Mutating a nanobody against a DUF5615 family PIN-like protein

The target was a DUF5615 family PIN-like protein from Chloroflexota, possibly a single domain of it. Its site comprised helical residues and the neighboring loops, and the binder was a 126-residue nanobody.

Target sequence: MSAPRFLFDVHLHKEAARQLRLKGIDVLHVGDIDLQDAPDSQIMAYAIQDGRAMVTCDEGYARFHYTFAEQDITHYGIVYFRMEDQCQSISIIVREIETIAKAAADAADLQDQLWRVSL

Starting nanobody: QVQLVESGGGLVQAGDSLRLSCAASGRDFIFVSMGWFRQALGKEREFVAVIGPIVSITYYTDSVKGRFTISRDNAKNTVYLQMNSLKPEDTAVYYCARIKRWLGGRPISESEVAYWGQGTQVTVSS

Here is the predicted structure of the unmutated complex.
Amino acid sequence: MSAPRFLFDVHLHKEAARQLRLKGIDVLHVGDIDLQDAPDSQIMAYAIQDGRAMVTCDEGYARFHYTFAEQDITHYGIVYFRMEDQCQSISIIVREIETIAKAAADAADLQDQLWRVSL
Amino acid sequence: QVQLVESGGGLVQAGDSLRLSCAASGRDFIFVSMGWFRQALGKEREFVAVIGPIVSITYYTDSVKGRFTISRDNAKNTVYLQMNSLKPEDTAVYYCARIKRWLGGRPISESEVAYWGQGTQVTVSS
Repeated sequence: MSAPRFLFDVHLHKEAARQLRLKGIDVLHVGDIDLQDAPDSQIMAYAIQDGRAMVTCDEGYARFHYTFAEQDITHYGIVYFRMEDQCQSISIIVREIETIAKAAADAADLQDQLWRVSL
Repeated sequence: QVQLVESGGGLVQAGDSLRLSCAASGRDFIFVSMGWFRQALGKEREFVAVIGPIVSITYYTDSVKGRFTISRDNAKNTVYLQMNSLKPEDTAVYYCARIKRWLGGRPISESEVAYWGQGTQVTVSS
């Protein structure tokens, strides 16, 4: 069993990704792989190929969850920060992603799930 | 519902080339891994090749490496198998497959296939 892995959308601070990596959590930012200017569909395809939960503030990514369920497409999780001020907060992002990573027994617990971050 | 339709099979001579096509119905083709299997008469269906959502991520069974190339055209919802330097032992029914999940670096078992095509016959005479 392997720990959850994450891909951060362009709108999340790279510093949040860095702090999570220091805590031993496997996090990539789209800027680390030169996808910061790519269409959402290409970024989501990368997350699926690389077995990563997509972390985003964009409702468009959250909508992929529903279309994937309709089409029997596997994904490895979507973590959706609904509120813009949460999305801009490094400390909230680090806390919530660390909580999700520690609560999940392995990456399978995030598979095909949409996690709407409350608070 | 997902439907897969293969085409491009036929009778050719050893050393010839063929390109198989598989048209996939449905939306969001770009997010799924697609593969090819084949079944020779009297044998079990075997893995041939697979391609991921990231088109450079592929895997081939050893007997076809260097001769076969899997590719995809996401605008047309189509996956291809270019088969070069064909041999009589490549004679089989070729099946397109939509894969449940695949992260790369390994072959696919039949239990990992979500949807199968109907198959297209490839016959290579000596």

Residues are numbered sequentially along each chain, not by an antibody scheme. The effect of each mutation was inferred from modelling, so all structures and outcomes were computed rather than measured.

At the start, Phe31 in the nanobody's CDR1 loop lay against target Ser41, Met44, Ala45, Ile48, Phe64 and Phe68, while its Arg27 formed a salt bridge with target Glu70. CDR2 covered target Ala45, Tyr46 and Gln49, and CDR3 reached target residues from Gln71 to Tyr76. Each trial mutated the baseline, meaning the best design so far, and was compared with it.

1. I30V/R98N altered Ile30 in CDR1, which rested on target Ser41, and Arg98 in CDR3, which hydrogen-bonded to the backbone of target Gln71 and Asp72. The pair was computed to be strongly unfavorable, and no reliable pose emerged. Asparagine may be too short to reach the carbonyls available to arginine, although the valine could also have contributed.

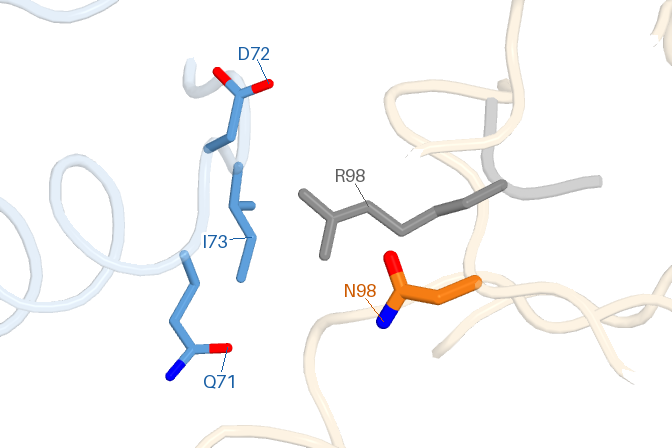
R98N beside target Gln71, Asp72 and Ile73, with the old side chain in gray, the new one in orange and target residues in blue. These views use one predicted model apiece and draw its polar contacts as dashes; the discussion ignores those that don't recur across predictions.

2. R98K/G104L/Y115E changed CDR3, where Arg98 bonded to the target backbone, Gly104 grazed target Gln49 and Tyr115 hydrogen-bonded to target Asp72. The computed effect was highly unfavorable. The nanobody could not be placed with confidence. Glutamate might repel target Asp72, but the other mutations offered competing explanations.

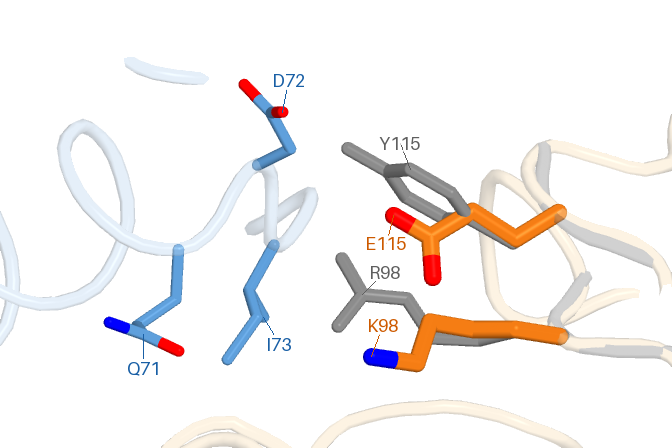
R98K and Y115E overlaid on the baseline pose, near target Gln71, Asp72 and Ile73.

3. In I54T/L103E/G104L, CDR2 gave up Ile54, which lay on target Ala45, Tyr46 and Gln49 and made a backbone hydrogen bond to the last. CDR3 gave up Leu103, against target Tyr76, and Gly104, at the edge of target Gln49. This combination was computed to be very unfavorable and left the pose uncertain. Putting polar groups in place of hydrophobic contacts was a plausible cause, as was adding bulk at the glycine.

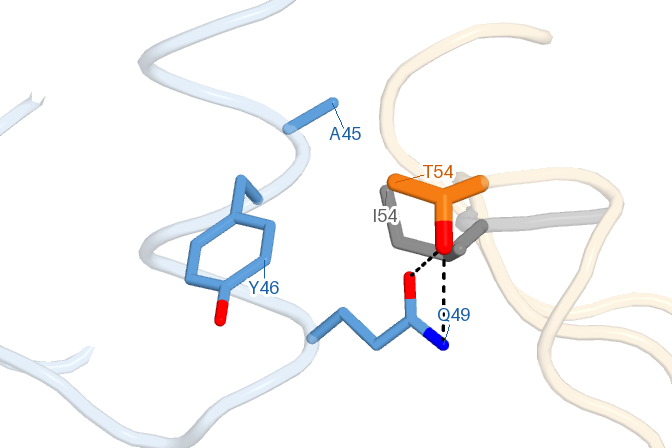
I54T beside target Ala45, Tyr46 and Gln49.

4. P53V/I54L/R101Q replaced Pro53 of CDR2, which contacted target Ala45 and Gln49, its neighbor Ile54 on the same helix, and Arg101 of CDR3, which leaned on target Thr74. The set was computed to be favorable and became the baseline. Val53 stayed on target Ala45 and gained a backbone hydrogen bond to target Gln49, possibly because valine has the amide hydrogen that proline lacks. Leu54 preserved the isoleucine's contacts, and Gln101 stayed on target Thr74 while adding a hydrogen bond to target Gln111. The gain could not be assigned to any one mutation.

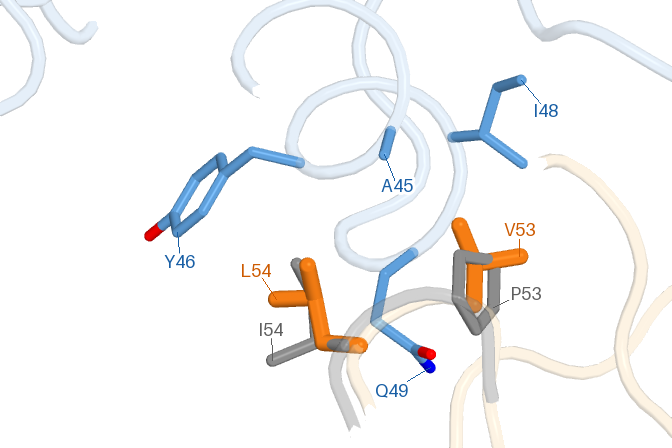
I54L and P53V beside target Ala45, Tyr46, Ile48 and Gln49.

5. R98K/G104A made conservative changes to Arg98, bonded to the backbone of target Gln71 and Asp72, and to Gly104, which skimmed target Gln49. Together they were computed to be markedly unfavorable. Lys98 kept the bond to target Gln71 but lost that to Asp72, while Ala104 still only skimmed target Gln49. Lysine's compact amino group probably could not span the same carbonyls as arginine's broad guanidinium, though alanine may also have restricted the loop.

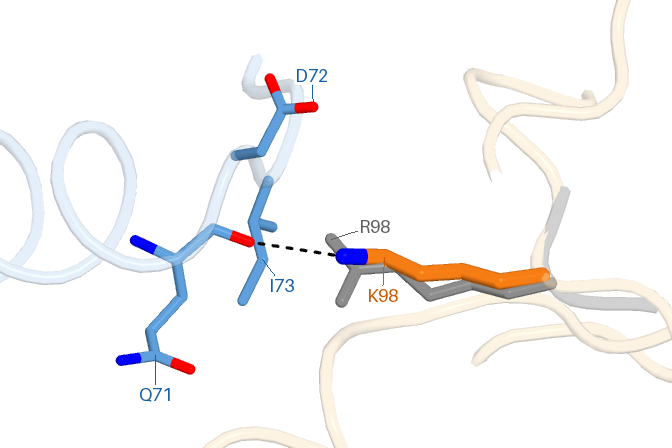
R98K beside target Gln71, Asp72 and Ile73.

6. Q101K exchanged the CDR3 glutamine that rested on target Thr74 and hydrogen-bonded to target Gln111. It was computed to be essentially neutral, so the baseline stood. Lys101 reproduced both interactions, suggesting that a flexible side chain with a hydrogen-bond donor served here, whether charged or not.

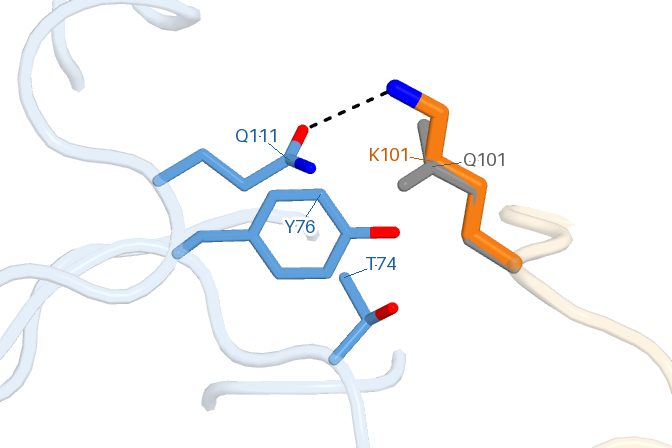
Q101K beside target Thr74, Tyr76 and Gln111.

7. L54W/L103T replaced Leu54, on target Ala45, Tyr46 and Gln49, and Leu103, which in this baseline lay on target Gly51 and Tyr76 and made a backbone hydrogen bond to Gln49. A large unfavorable effect was computed. Trp54 kept its contacts with target Tyr46 and Gln49 but left Ala45 and reached Leu35 and Gln42. Thr103 touched target Gln49 and Tyr76 but lost the hydrogen bond and the Gly51 contact. The tryptophan may have been too large for its place, the threonine too short, or both.

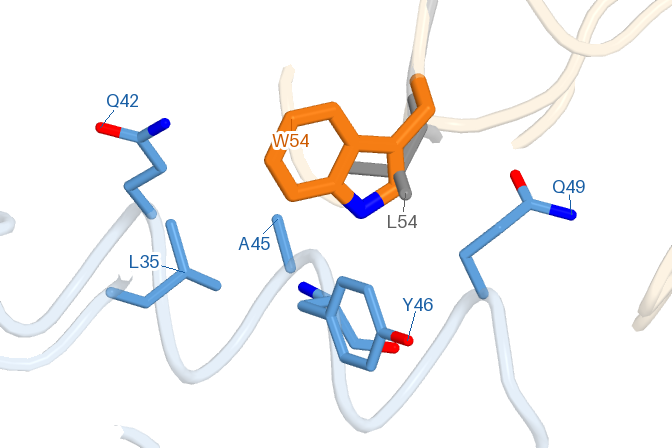
L54W among target Leu35, Gln42, Ala45, Tyr46 and Gln49.

8. R27H/K100R involved Arg27 in CDR1 and Lys100 in CDR3, which made backbone hydrogen bonds to target Gln71 and Thr74, respectively. The computed outcome was about the same as the baseline, and neither mutation was kept. His27 lay against target Gln71, and Arg100 only brushed target Thr74. The nanobody's Asp28 acquired a backbone hydrogen bond to target Gln71, which may have offset the lost bonds.

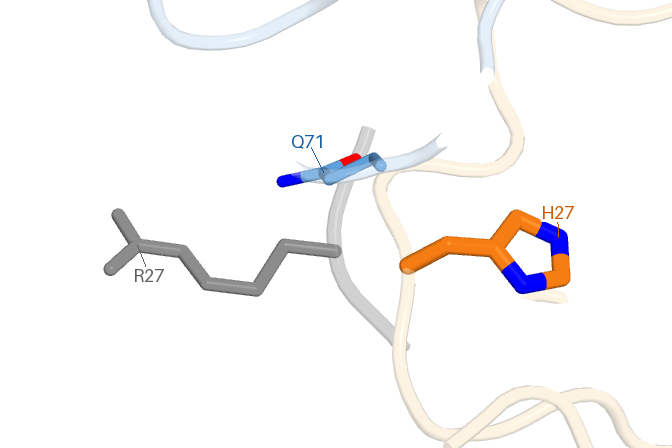
R27H beside target Gln71.

9. R27T/W102S shortened Arg27, with its backbone bond to target Gln71, and Trp102 in CDR3, which made only glancing contact with target Gln49 and Tyr76. These mutations were computed to be strongly unfavorable, with no dependable pose. The old contacts did little to explain so large an effect, though either side chain might have supported its own loop.

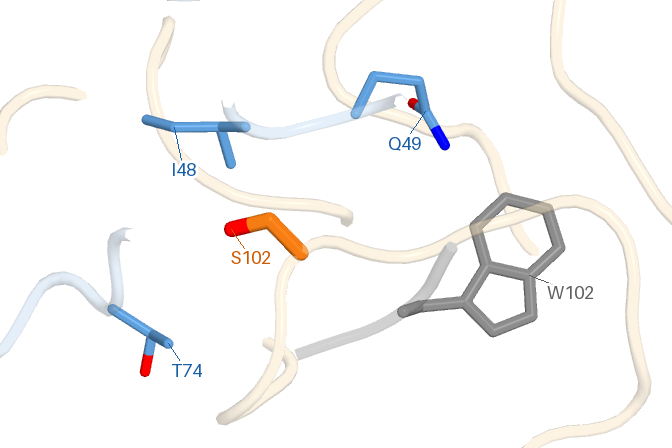
W102S overlaid on the baseline pose, near target Ile48, Gln49 and Thr74.

10. I30K/L54M changed Ile30, by now only lightly touching target Ser41, and Leu54, seated on target Ala45, Tyr46 and Gln49. The result was computed to be highly unfavorable, and the complex had no well-defined arrangement. Unbranched methionine may have fitted the helix less well than leucine, or the added positive charge may have been poorly tolerated.

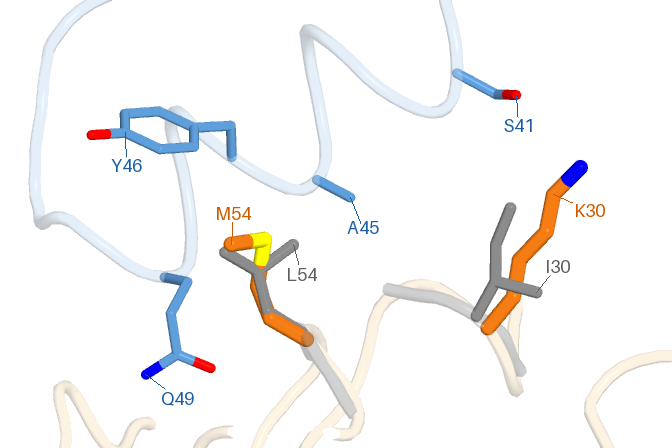
L54M and I30K overlaid on the baseline pose, near target Ser41, Ala45, Tyr46 and Gln49.

11. L54H changed only the CDR2 leucine that covered target Ala45, Tyr46 and Gln49. It was computed to be unfavorable. His54 retained the contact and backbone bond with target Gln49 but no longer covered Ala45 or Tyr46. In CDR1, Arg27 lost its bond to target Gln71, and Asp28 settled against target Ile73. A flat, polar ring apparently suited this hydrophobic patch less well than a branched aliphatic side chain.

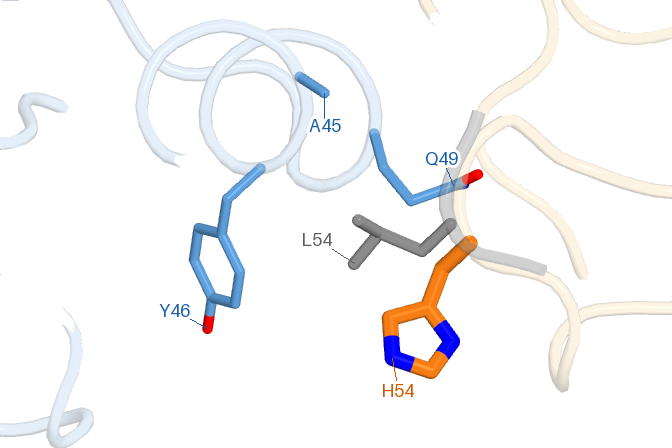
L54H beside target Ala45, Tyr46 and Gln49.

12. W102Q replaced the CDR3 tryptophan that grazed target Gln49 and Tyr76. On its own, this mutation was computed to be very unfavorable, and no trustworthy pose was found. Such slight contacts did not account for the loss. The large ring may instead have held CDR3 in shape, which would also fit the result with serine in trial 9.

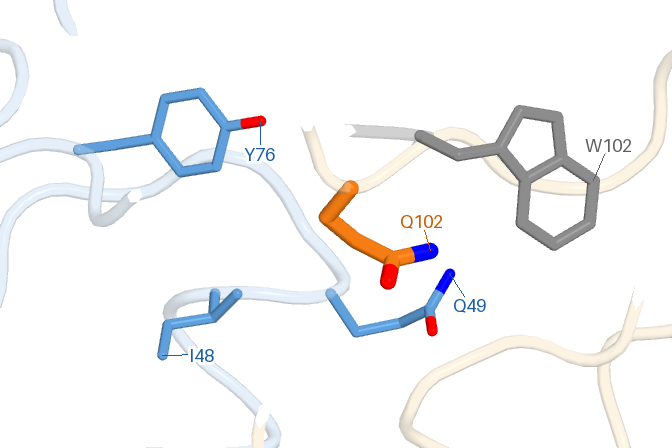
W102Q beside target Ile48, Gln49 and Tyr76.

13. R27K/I57S/Y115W touched each CDR: Arg27 had its backbone bond to target Gln71, Ile57 rested on target Gln49, and Tyr115 hydrogen-bonded to target Asp72. The net computed effect was unfavorable. Lys27 kept the bond, but Ser57 scarcely reached target Gln49 and Trp115 had no persistent target contact. Loss of the tyrosine hydroxyl, of hydrophobic bulk at position 57, or of both was the likely cause.

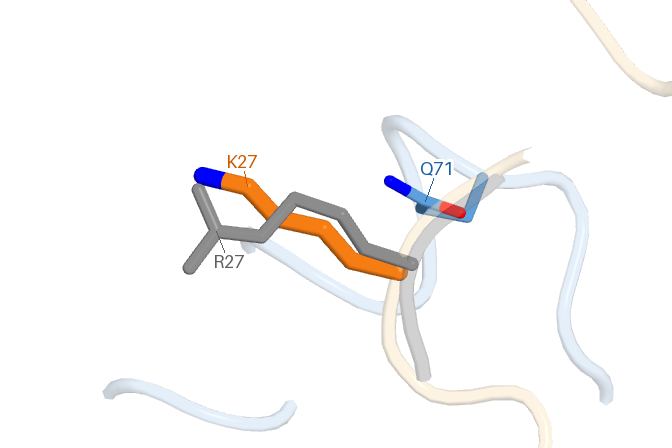
R27K beside target Gln71.

14. R98L/L103V replaced Arg98, bonded to the backbone of target Gln71 and Asp72, and Leu103, which engaged target Gln49, Gly51 and Tyr76. The pair was computed to be severely unfavorable. Leu98 made no lasting target contact, Val103 only brushed the leucine's former partners, and Lys100 lost its bond to target Thr74. The nanobody's Arg27 traded its earlier bond for bonds to the backbone of target Gln71 and Asp72, evidently without making up the loss. Leucine's inability to donate side-chain hydrogen bonds and valine's shorter reach could both have mattered.

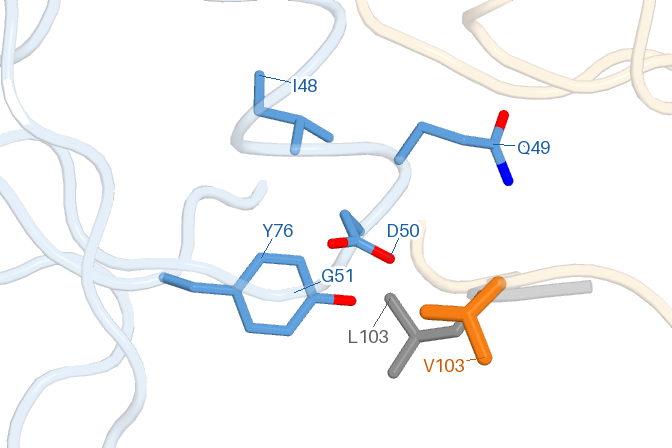
L103V beside target Ile48, Gln49, Asp50, Gly51 and Tyr76.

15. D28G removed a CDR1 side chain that lay in marginal contact with target Thr67, Gln71 and Ile73. The mutation was computed to be favorable and was carried into the baseline. Gly28 kept only a faint contact with target Ile73, so new contacts did not explain the gain. Glycine may have eased the loop's backbone geometry, or the aspartate's charge may have been costly near a hydrophobic residue.

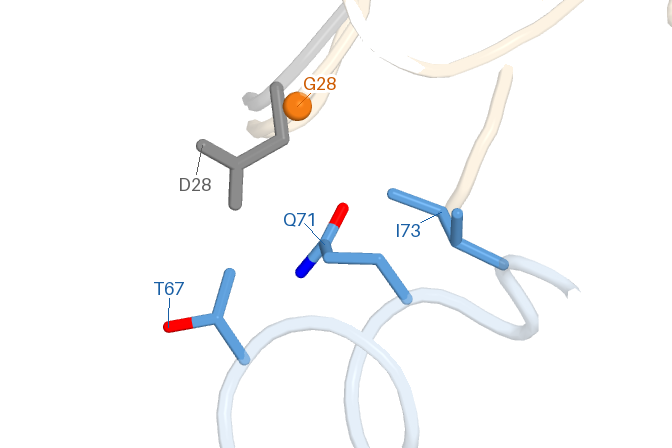
D28G beside target Thr67, Gln71 and Ile73.

16. I108V trimmed a CDR3 isoleucine that had no regular contact with the target. No appreciable change was computed, and the baseline was retained. Val108 also stayed clear of the target, so the missing methyl group presumably mattered little to the interface.

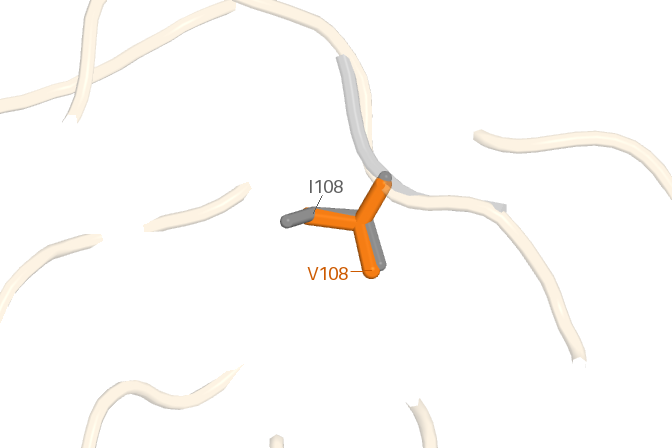
I108V, with no target residue close enough to be drawn.

17. I30E/I57V changed Ile30 in CDR1, which grazed target Ser41 and Ala45, and Ile57 in CDR2, which rested on target Gln49. This pair was computed to be favorable and became the baseline. Glu30 just touched target Ala45, and Val57 preserved the contact with target Gln49. The contacts did not explain the improvement or separate the mutations, although a charged residue may have suited the interface rim better than isoleucine.

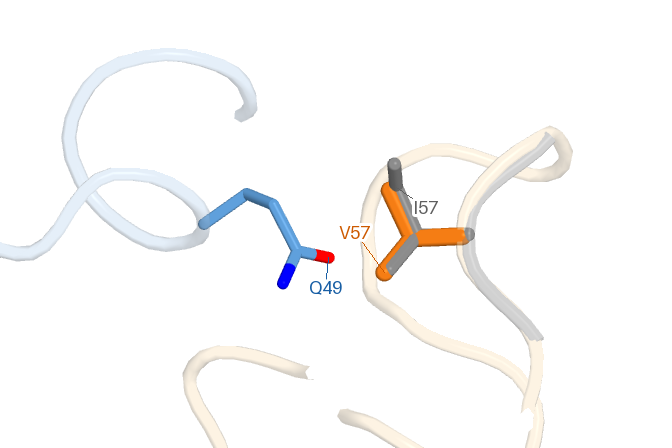
I57V beside target Gln49.

The best design was that of trial 17, carrying D28G/I30E/P53V/I54L/I57V/R101Q. It was computed to be far more favorable than the start, with a confidently predicted interface that included the salt bridge from its Arg27 to target Glu70.

Final nanobody: QVQLVESGGGLVQAGDSLRLSCAASGRGFEFVSMGWFRQALGKEREFVAVIGVLVSVTYYTDSVKGRFTISRDNAKNTVYLQMNSLKPEDTAVYYCARIKQWLGGRPISESEVAYWGQGTQVTVSS

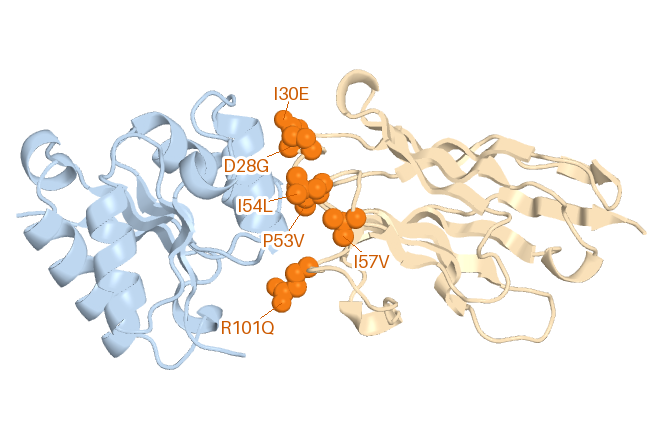
The final complex, with the target in pale blue, the nanobody in pale orange and side chains that differ from the start as orange spheres.

For this target, the predictions favored hydrophobic cover of the helical surface and hydrogen bonds to the adjoining loops. The binder's Phe31 filled the patch around target Met44, Ile48, Phe64 and Phe68, and its Val32 lay on target Ile73, though neither was varied. Branched aliphatic residues at binder positions 53, 54 and 57 suited target Ala45, Tyr46 and Gln49, with Leu54 preferred to histidine. In CDR3, the favored designs kept Arg98 for the backbone of target Gln71 and Asp72, Tyr115 for Asp72, and Leu103 for Gly51 and Tyr76. Binder position 101 accepted glutamine or lysine as a partner for target Gln111, while the CDR1 rim did well with Gly28 and, alongside Val57, with Glu30.

The clearest changes to avoid in the binder were the isolated ones, L54H and especially W102Q, which showed that a residue with little target contact could still matter. Every variant that replaced Arg98, Leu103, Gly104 or Tyr115 was also computed to be unfavorable, although each carried other mutations that may have shared the cost.